Our target was the TnpV protein from Adlercreutzia, or possibly one domain of it. The site was a helical surface, with nonpolar side chains bordered by charged and polar ones.

The target sequence was: MIPSLTKGAKMNVEYRKEDEMMMPNLSPAQSQATDLGVFAARRLRFLKEEKPALYTDLLTSGKLDAHLAEIDKSASEMMEALVRRTAKAQGIDESLKREDPVRWAQSMGEIQATADGTVMREVVLT

We started from this 65-residue minibinder: MNYEGMSPDEIFDAVYERLSDAEKEKMRQNLGMLKYAFRWMYIDAEEDPEKAVEEFLVLVKAMMR

The predicted pose of the binder on its target:
């Protein structure tokens, strides 16, 4: 059982309506669920598909949940740091959010999409 | 609405489903950007869902002009 991956009690991403029906694949590399633990879900798929021996070792030793939680934490921390740094460098700040929220959202969306690709390559898909 | 125990993506989906058909149609081609924007609003609100939803609805209103 993998009960500790999410605060929202979302454990697995296979048929999240919001992911399959509502999201137009802005996530880099993979069109996957976007609930709490999105990076954990992507890591799990990667392990099953590309690292089956490691997947089996983690699963049978009872360490899979801890591994996925660690990956999700590291990926989320890197994501937040990249987005904050890039937004600061581009002058995307709270005043823009108040004055022109649509423009702020467009800029932050682009920054997040780029950062997501970096985090996937450097943390999740290793 | 009670957001207790919900992830930011769950909160987004719940709020989106309560929007009007006109609002949903306007947002449809930008759902990914809007989901990213909401996740960031949630972080900036220090994980306070009511504040994040309030800011999101301001964005929705701006898009409907």

Every structure and every effect on binding here came from computational prediction, and nothing was measured. All edits were to the binder, and each mutant was compared with the parent sequence, the best design up to that point.

At the start, the binder's second helix laid Trp40 against target Glu80, Val83, Arg84, Trp104 and Met108, while its third set Leu59 against target Pro101, Val102 and Ala105.

We began with p.Glu17Lys, which ranked far worse. Glu17, in the first helix, had no steady target contact, so the contacts did not explain why this charge reversal left no reliable binding pose.

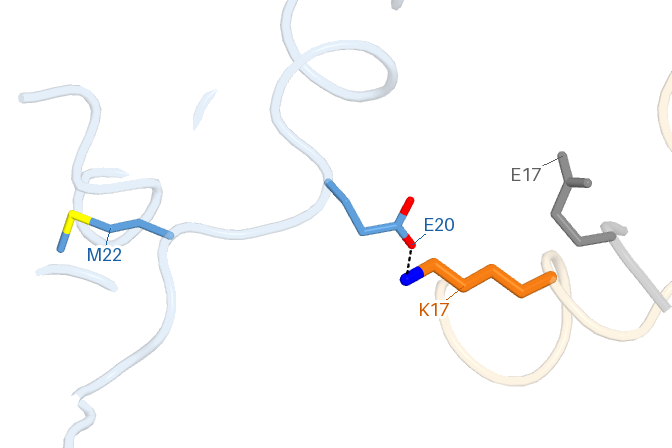
The p.Glu17Lys edit near target Glu20 and Met22, with the old side chain gray, the new one orange and target residues blue. Here and below, any dashes link polar atoms that lie close in one sampled model; the description keeps to bonds found in a majority of the models.

The mutant p.Tyr36Thr/p.Trp40Tyr came out far behind in the prediction. Tyr36 had rested on target Gly109, Gln112 and Ala113, with a backbone hydrogen bond to Gln112. Shrinking both it and Trp40 may have removed too much of the second helix's contact surface, and the pose became uncertain.

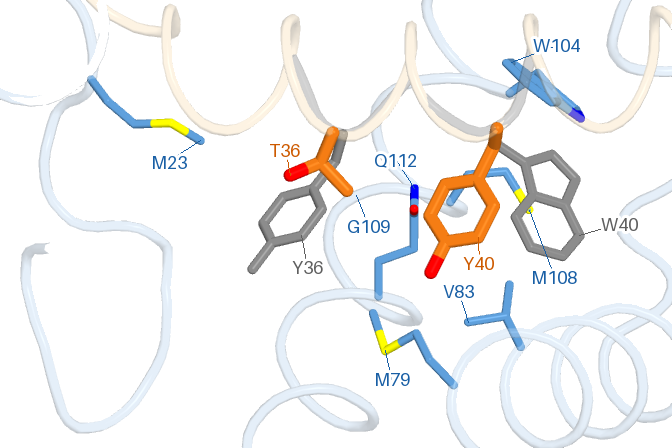
The p.Tyr36Thr/p.Trp40Tyr edits, overlaid on the parent pose, near target Val83, Trp104, Met108 and Gln112.

Next, p.Asp13Glu/p.Glu55Lys ranked much lower. Asp13 had no steady contact, but Glu55, in the third helix, had formed a salt bridge with target Lys97. Turning that attraction into repulsion could explain the lack of a dependable pose, though neither edit was tried alone.

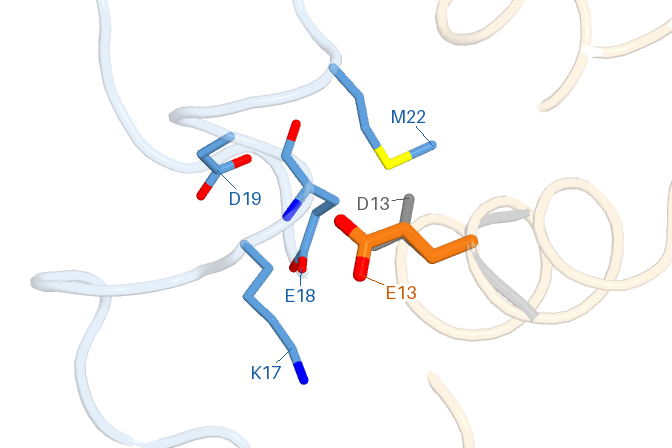
The p.Asp13Glu edit, overlaid on the parent pose, near target Lys17, Glu18 and Asp19.

With p.Met41Val/p.Leu59Met, binding was predicted to diminish sharply. Met41 had leaned on target Trp104, and Leu59 on the neighboring patch around Pro101. No convincing complex emerged, perhaps because valine lacked the reach or methionine lacked leucine's shape.

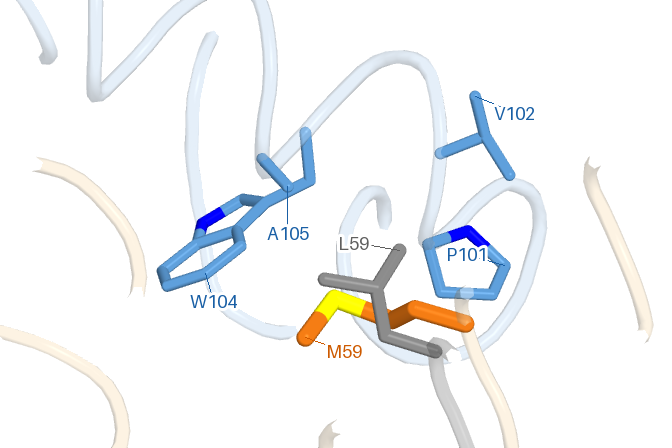
The p.Leu59Met edit beside target Pro101, Val102, Trp104 and Ala105.

The single edit p.Pro8Val ranked worse. Pro8 sat in the first helix without a steady target contact, which left the mutant's uncertain pose unexplained.

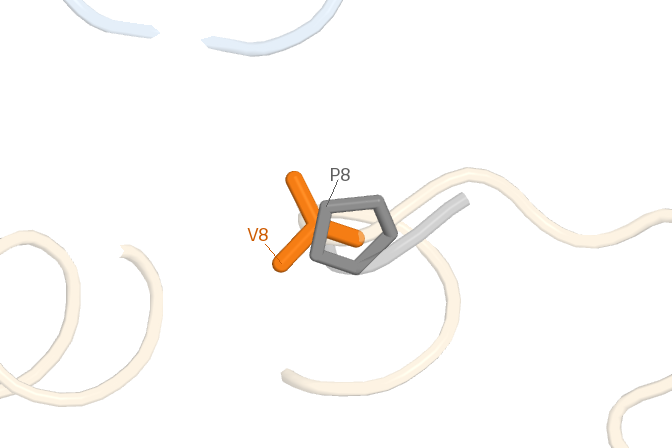
The p.Pro8Val edit, with no target residue close enough to draw.

The pair p.Pro8Val/p.Ile43Lys came out ahead in the prediction and became the parent sequence. In the second helix, Ile43 had only pressed against target Glu80, whereas lysine kept that contact and added a salt bridge. The pose shifted, and binder Asp44 lost its bridge to target Arg84. Since Val8 made no steady contact and had ranked lower alone, the lysine probably supplied the gain.

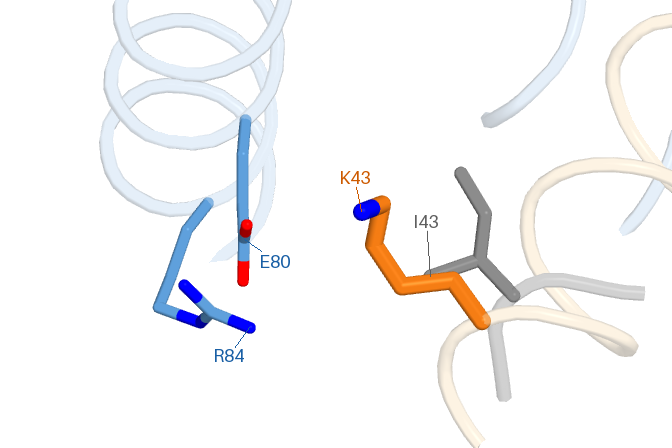
The p.Ile43Lys edit beside target Glu80 and Arg84.

On that background, p.Tyr36Ile was expected to reduce affinity greatly. Tyr36 had kept its backbone hydrogen bond to target Gln112 and lay against Gln112 and Ala113. Isoleucine gave no trustworthy pose, suggesting a poor fit in this arrangement.

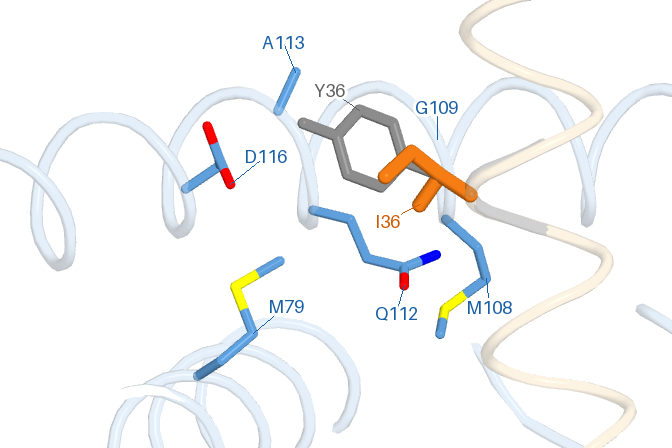
The p.Tyr36Ile edit, overlaid on the parent pose, near target Gly109, Gln112 and Ala113.

Then p.Ala62Pro ranked far lower. Ala62 had only grazed target Pro101 and Val102. Proline cannot donate a helical backbone hydrogen bond, so the pose may have been lost through distortion of the third helix.

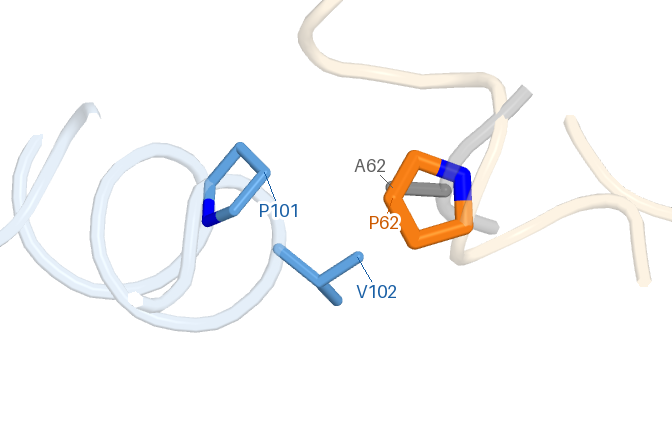
The p.Ala62Pro edit, overlaid on the parent pose, near target Pro101 and Val102.

The mutant p.Met33Phe/p.Leu59Ile came out behind in the prediction. Met33, in the second helix, had touched target Gln106 and Gly109, but phenylalanine kept only Gly109. Ile59 retained target Pro101 and Ala105 and traded Val102 for Trp104 as the pose moved. Both residues stayed hydrophobic, so shape may have mattered.

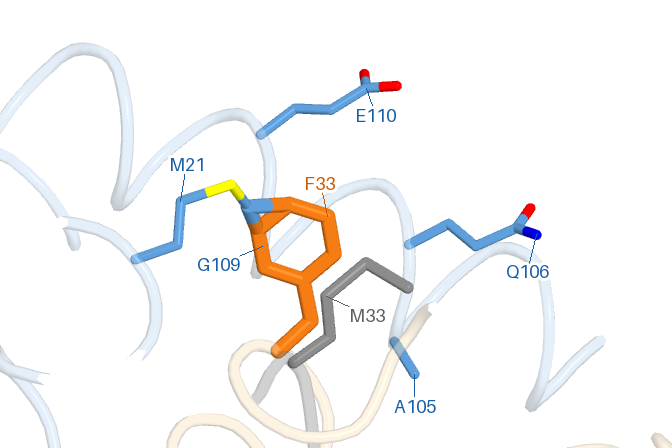
The p.Met33Phe edit near target Ala105, Gln106 and Gly109.

For p.Asp9Ser/p.Leu59Gln, the ranking was much worse. Asp9 had no steady target contact, while Leu59 had covered a nonpolar patch. A polar amide would be costly to bury there, a plausible reason why no reliable pose appeared.

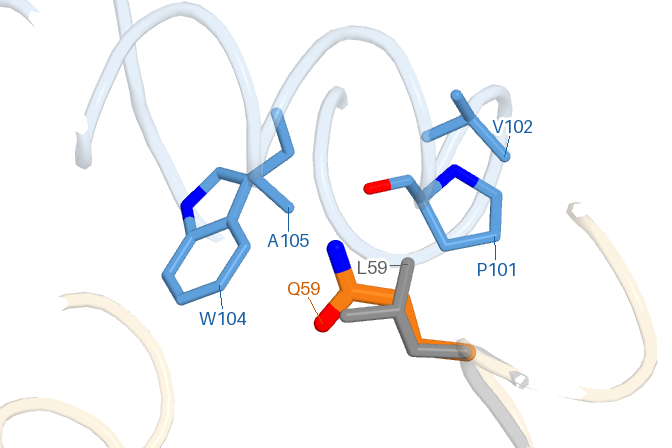
The p.Leu59Gln edit, overlaid on the parent pose, near target Pro101, Val102 and Ala105.

The combination p.Tyr36Leu/p.Trp40Tyr was predicted to diminish binding greatly, and its placement was uncertain. Tyr36 had met target Gln112 and Ala113, and Trp40 had spanned target Val83, Arg84, Trp104, Met108 and Gln112. Tyrosine's smaller ring may not have filled that space, although it was never tried by itself.

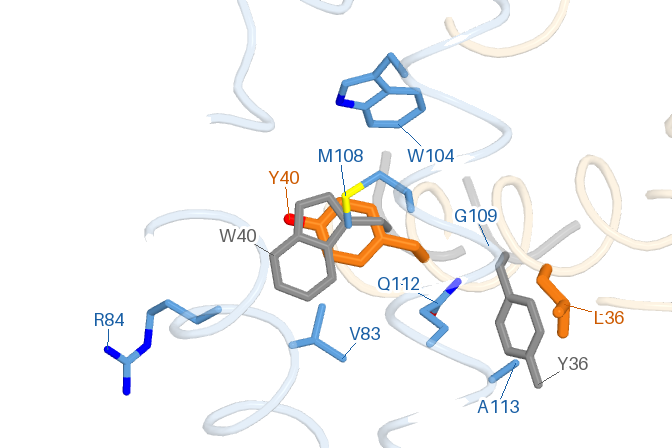
The p.Tyr36Leu/p.Trp40Tyr edits near target Val83, Trp104, Met108 and Gln112.

Next came p.Met33His/p.Lys43Ile, which ranked far worse. It put a more polar ring where Met33 had met target Gln106 and Gly109, and removed Lys43's salt bridge to target Glu80. Either change could have unsettled the pose.

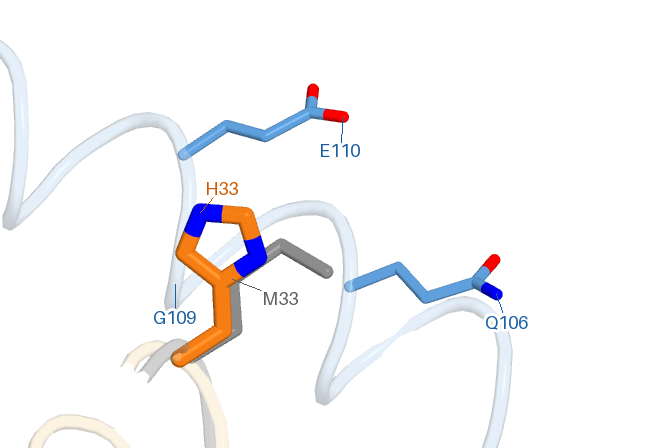
The p.Met33His edit, overlaid on the parent pose, near target Gln106, Gly109 and Glu110.

The edit p.Leu59Tyr came out far behind in the prediction. Leucine had fitted against target Pro101, Val102 and Ala105, where a large ring may have been too bulky to allow a well-defined pose.

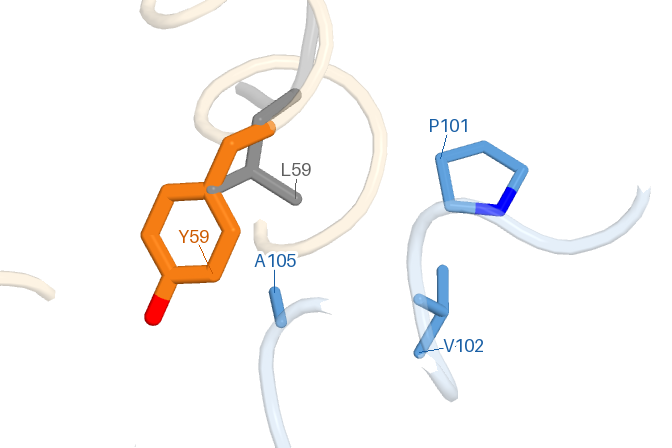
The p.Leu59Tyr edit beside target Pro101, Val102 and Ala105.

At the same position, p.Leu59Ala was expected to reduce affinity sharply. A methyl group probably left that patch uncovered, and the pose was again unreliable.

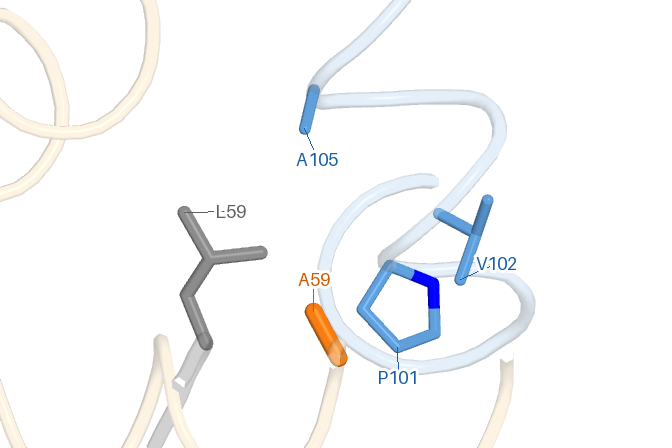
The p.Leu59Ala edit beside target Pro101, Val102 and Ala105.

The edit p.Arg39Lys ranked higher and was carried into the parent sequence. Neither side chain at this second-helix position made steady target contact, but the pose shifted and binder Asp44 regained its salt bridge to target Arg84. However, binder Glu55 approached the like charge of target Glu94, Tyr36 lost its hydrogen bond and its contact with target Ala113, and Ala37 left target Ala105. These mixed changes offered no clear explanation.

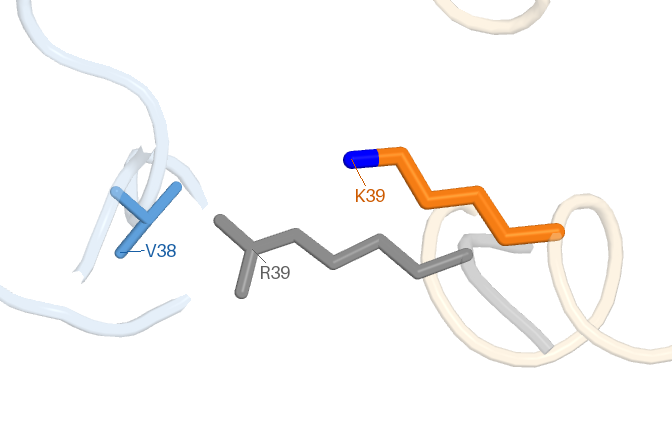
The p.Arg39Lys edit near target Val38.

Then p.Tyr36Val was predicted to boost binding greatly, and it too was kept. Tyr36 had by now lain against target Met108 and Gln112, while valine touched only Gln112. As the pose moved, binder Ala37 returned to target Ala105, Trp40 gained a hydrogen bond to target Gln112, and Asp44 gained a salt bridge to target Lys97. Trp40 let go of target Trp104, and Lys43 stopped packing against target Glu80. Valine may have let the helix reseat, but small size was no general rule, since threonine, isoleucine and leucine had all appeared in lower-ranking mutants of earlier parent sequences.

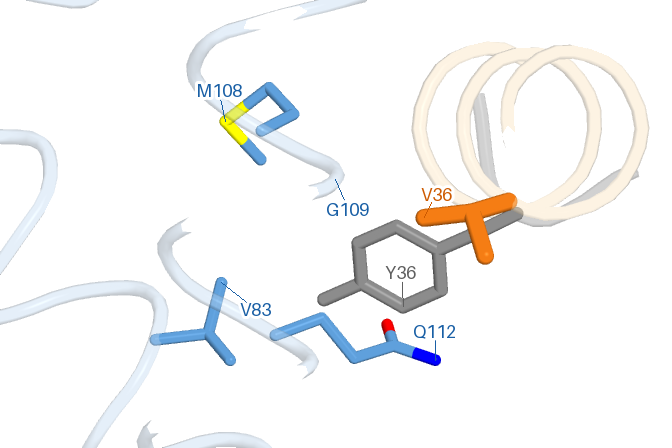
The p.Tyr36Val edit near target Val83, Met108, Gly109 and Gln112.

The best design overall thus carried p.Pro8Val/p.Tyr36Val/p.Arg39Lys/p.Ile43Lys. It ranked far better than the start, with a confidently predicted interface.

Its sequence was: MNYEGMSVDEIFDAVYERLSDAEKEKMRQNLGMLKVAFKWMYKDAEEDPEKAVEEFLVLVKAMMR

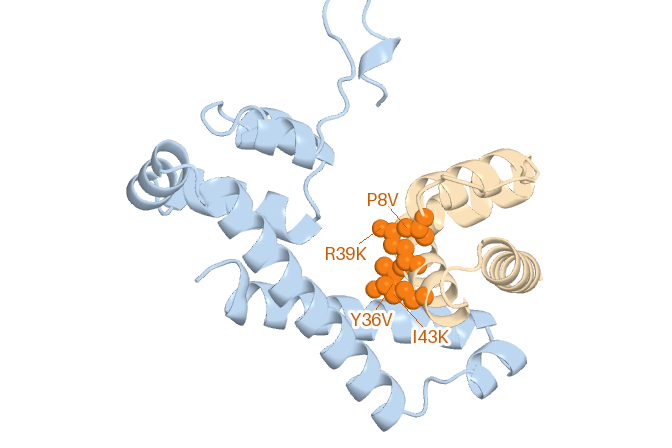
The final complex, with the target pale blue, the binder pale orange and side chains differing from the start as orange spheres.

So what did this target want? The predictions favored a broad aromatic side chain at binder position 40, with tryptophan covering target Glu80, Val83, Arg84 and Met108 and hydrogen bonding to Gln112. They favored leucine at 59, against target Pro101, Val102 and Ala105, where both bulky tyrosine and tiny alanine ranked far worse. Binder Met33, Ala37 and Met41 completed the packing around target Trp104, Ala105 and Gln106, and valine suited position 36 once Lys39 was present.

Around that core, the predictions favored acids at binder positions 44 and 55, facing target Arg84 and Lys97, despite nearby Glu94. Lysine at 43 appeared to help, though its bridge to target Glu80 was absent from the final model. They argued against proline at 62 and lysine at 17 and, from paired edits only, against lysine at 55, glutamine at 59 and tyrosine at 40.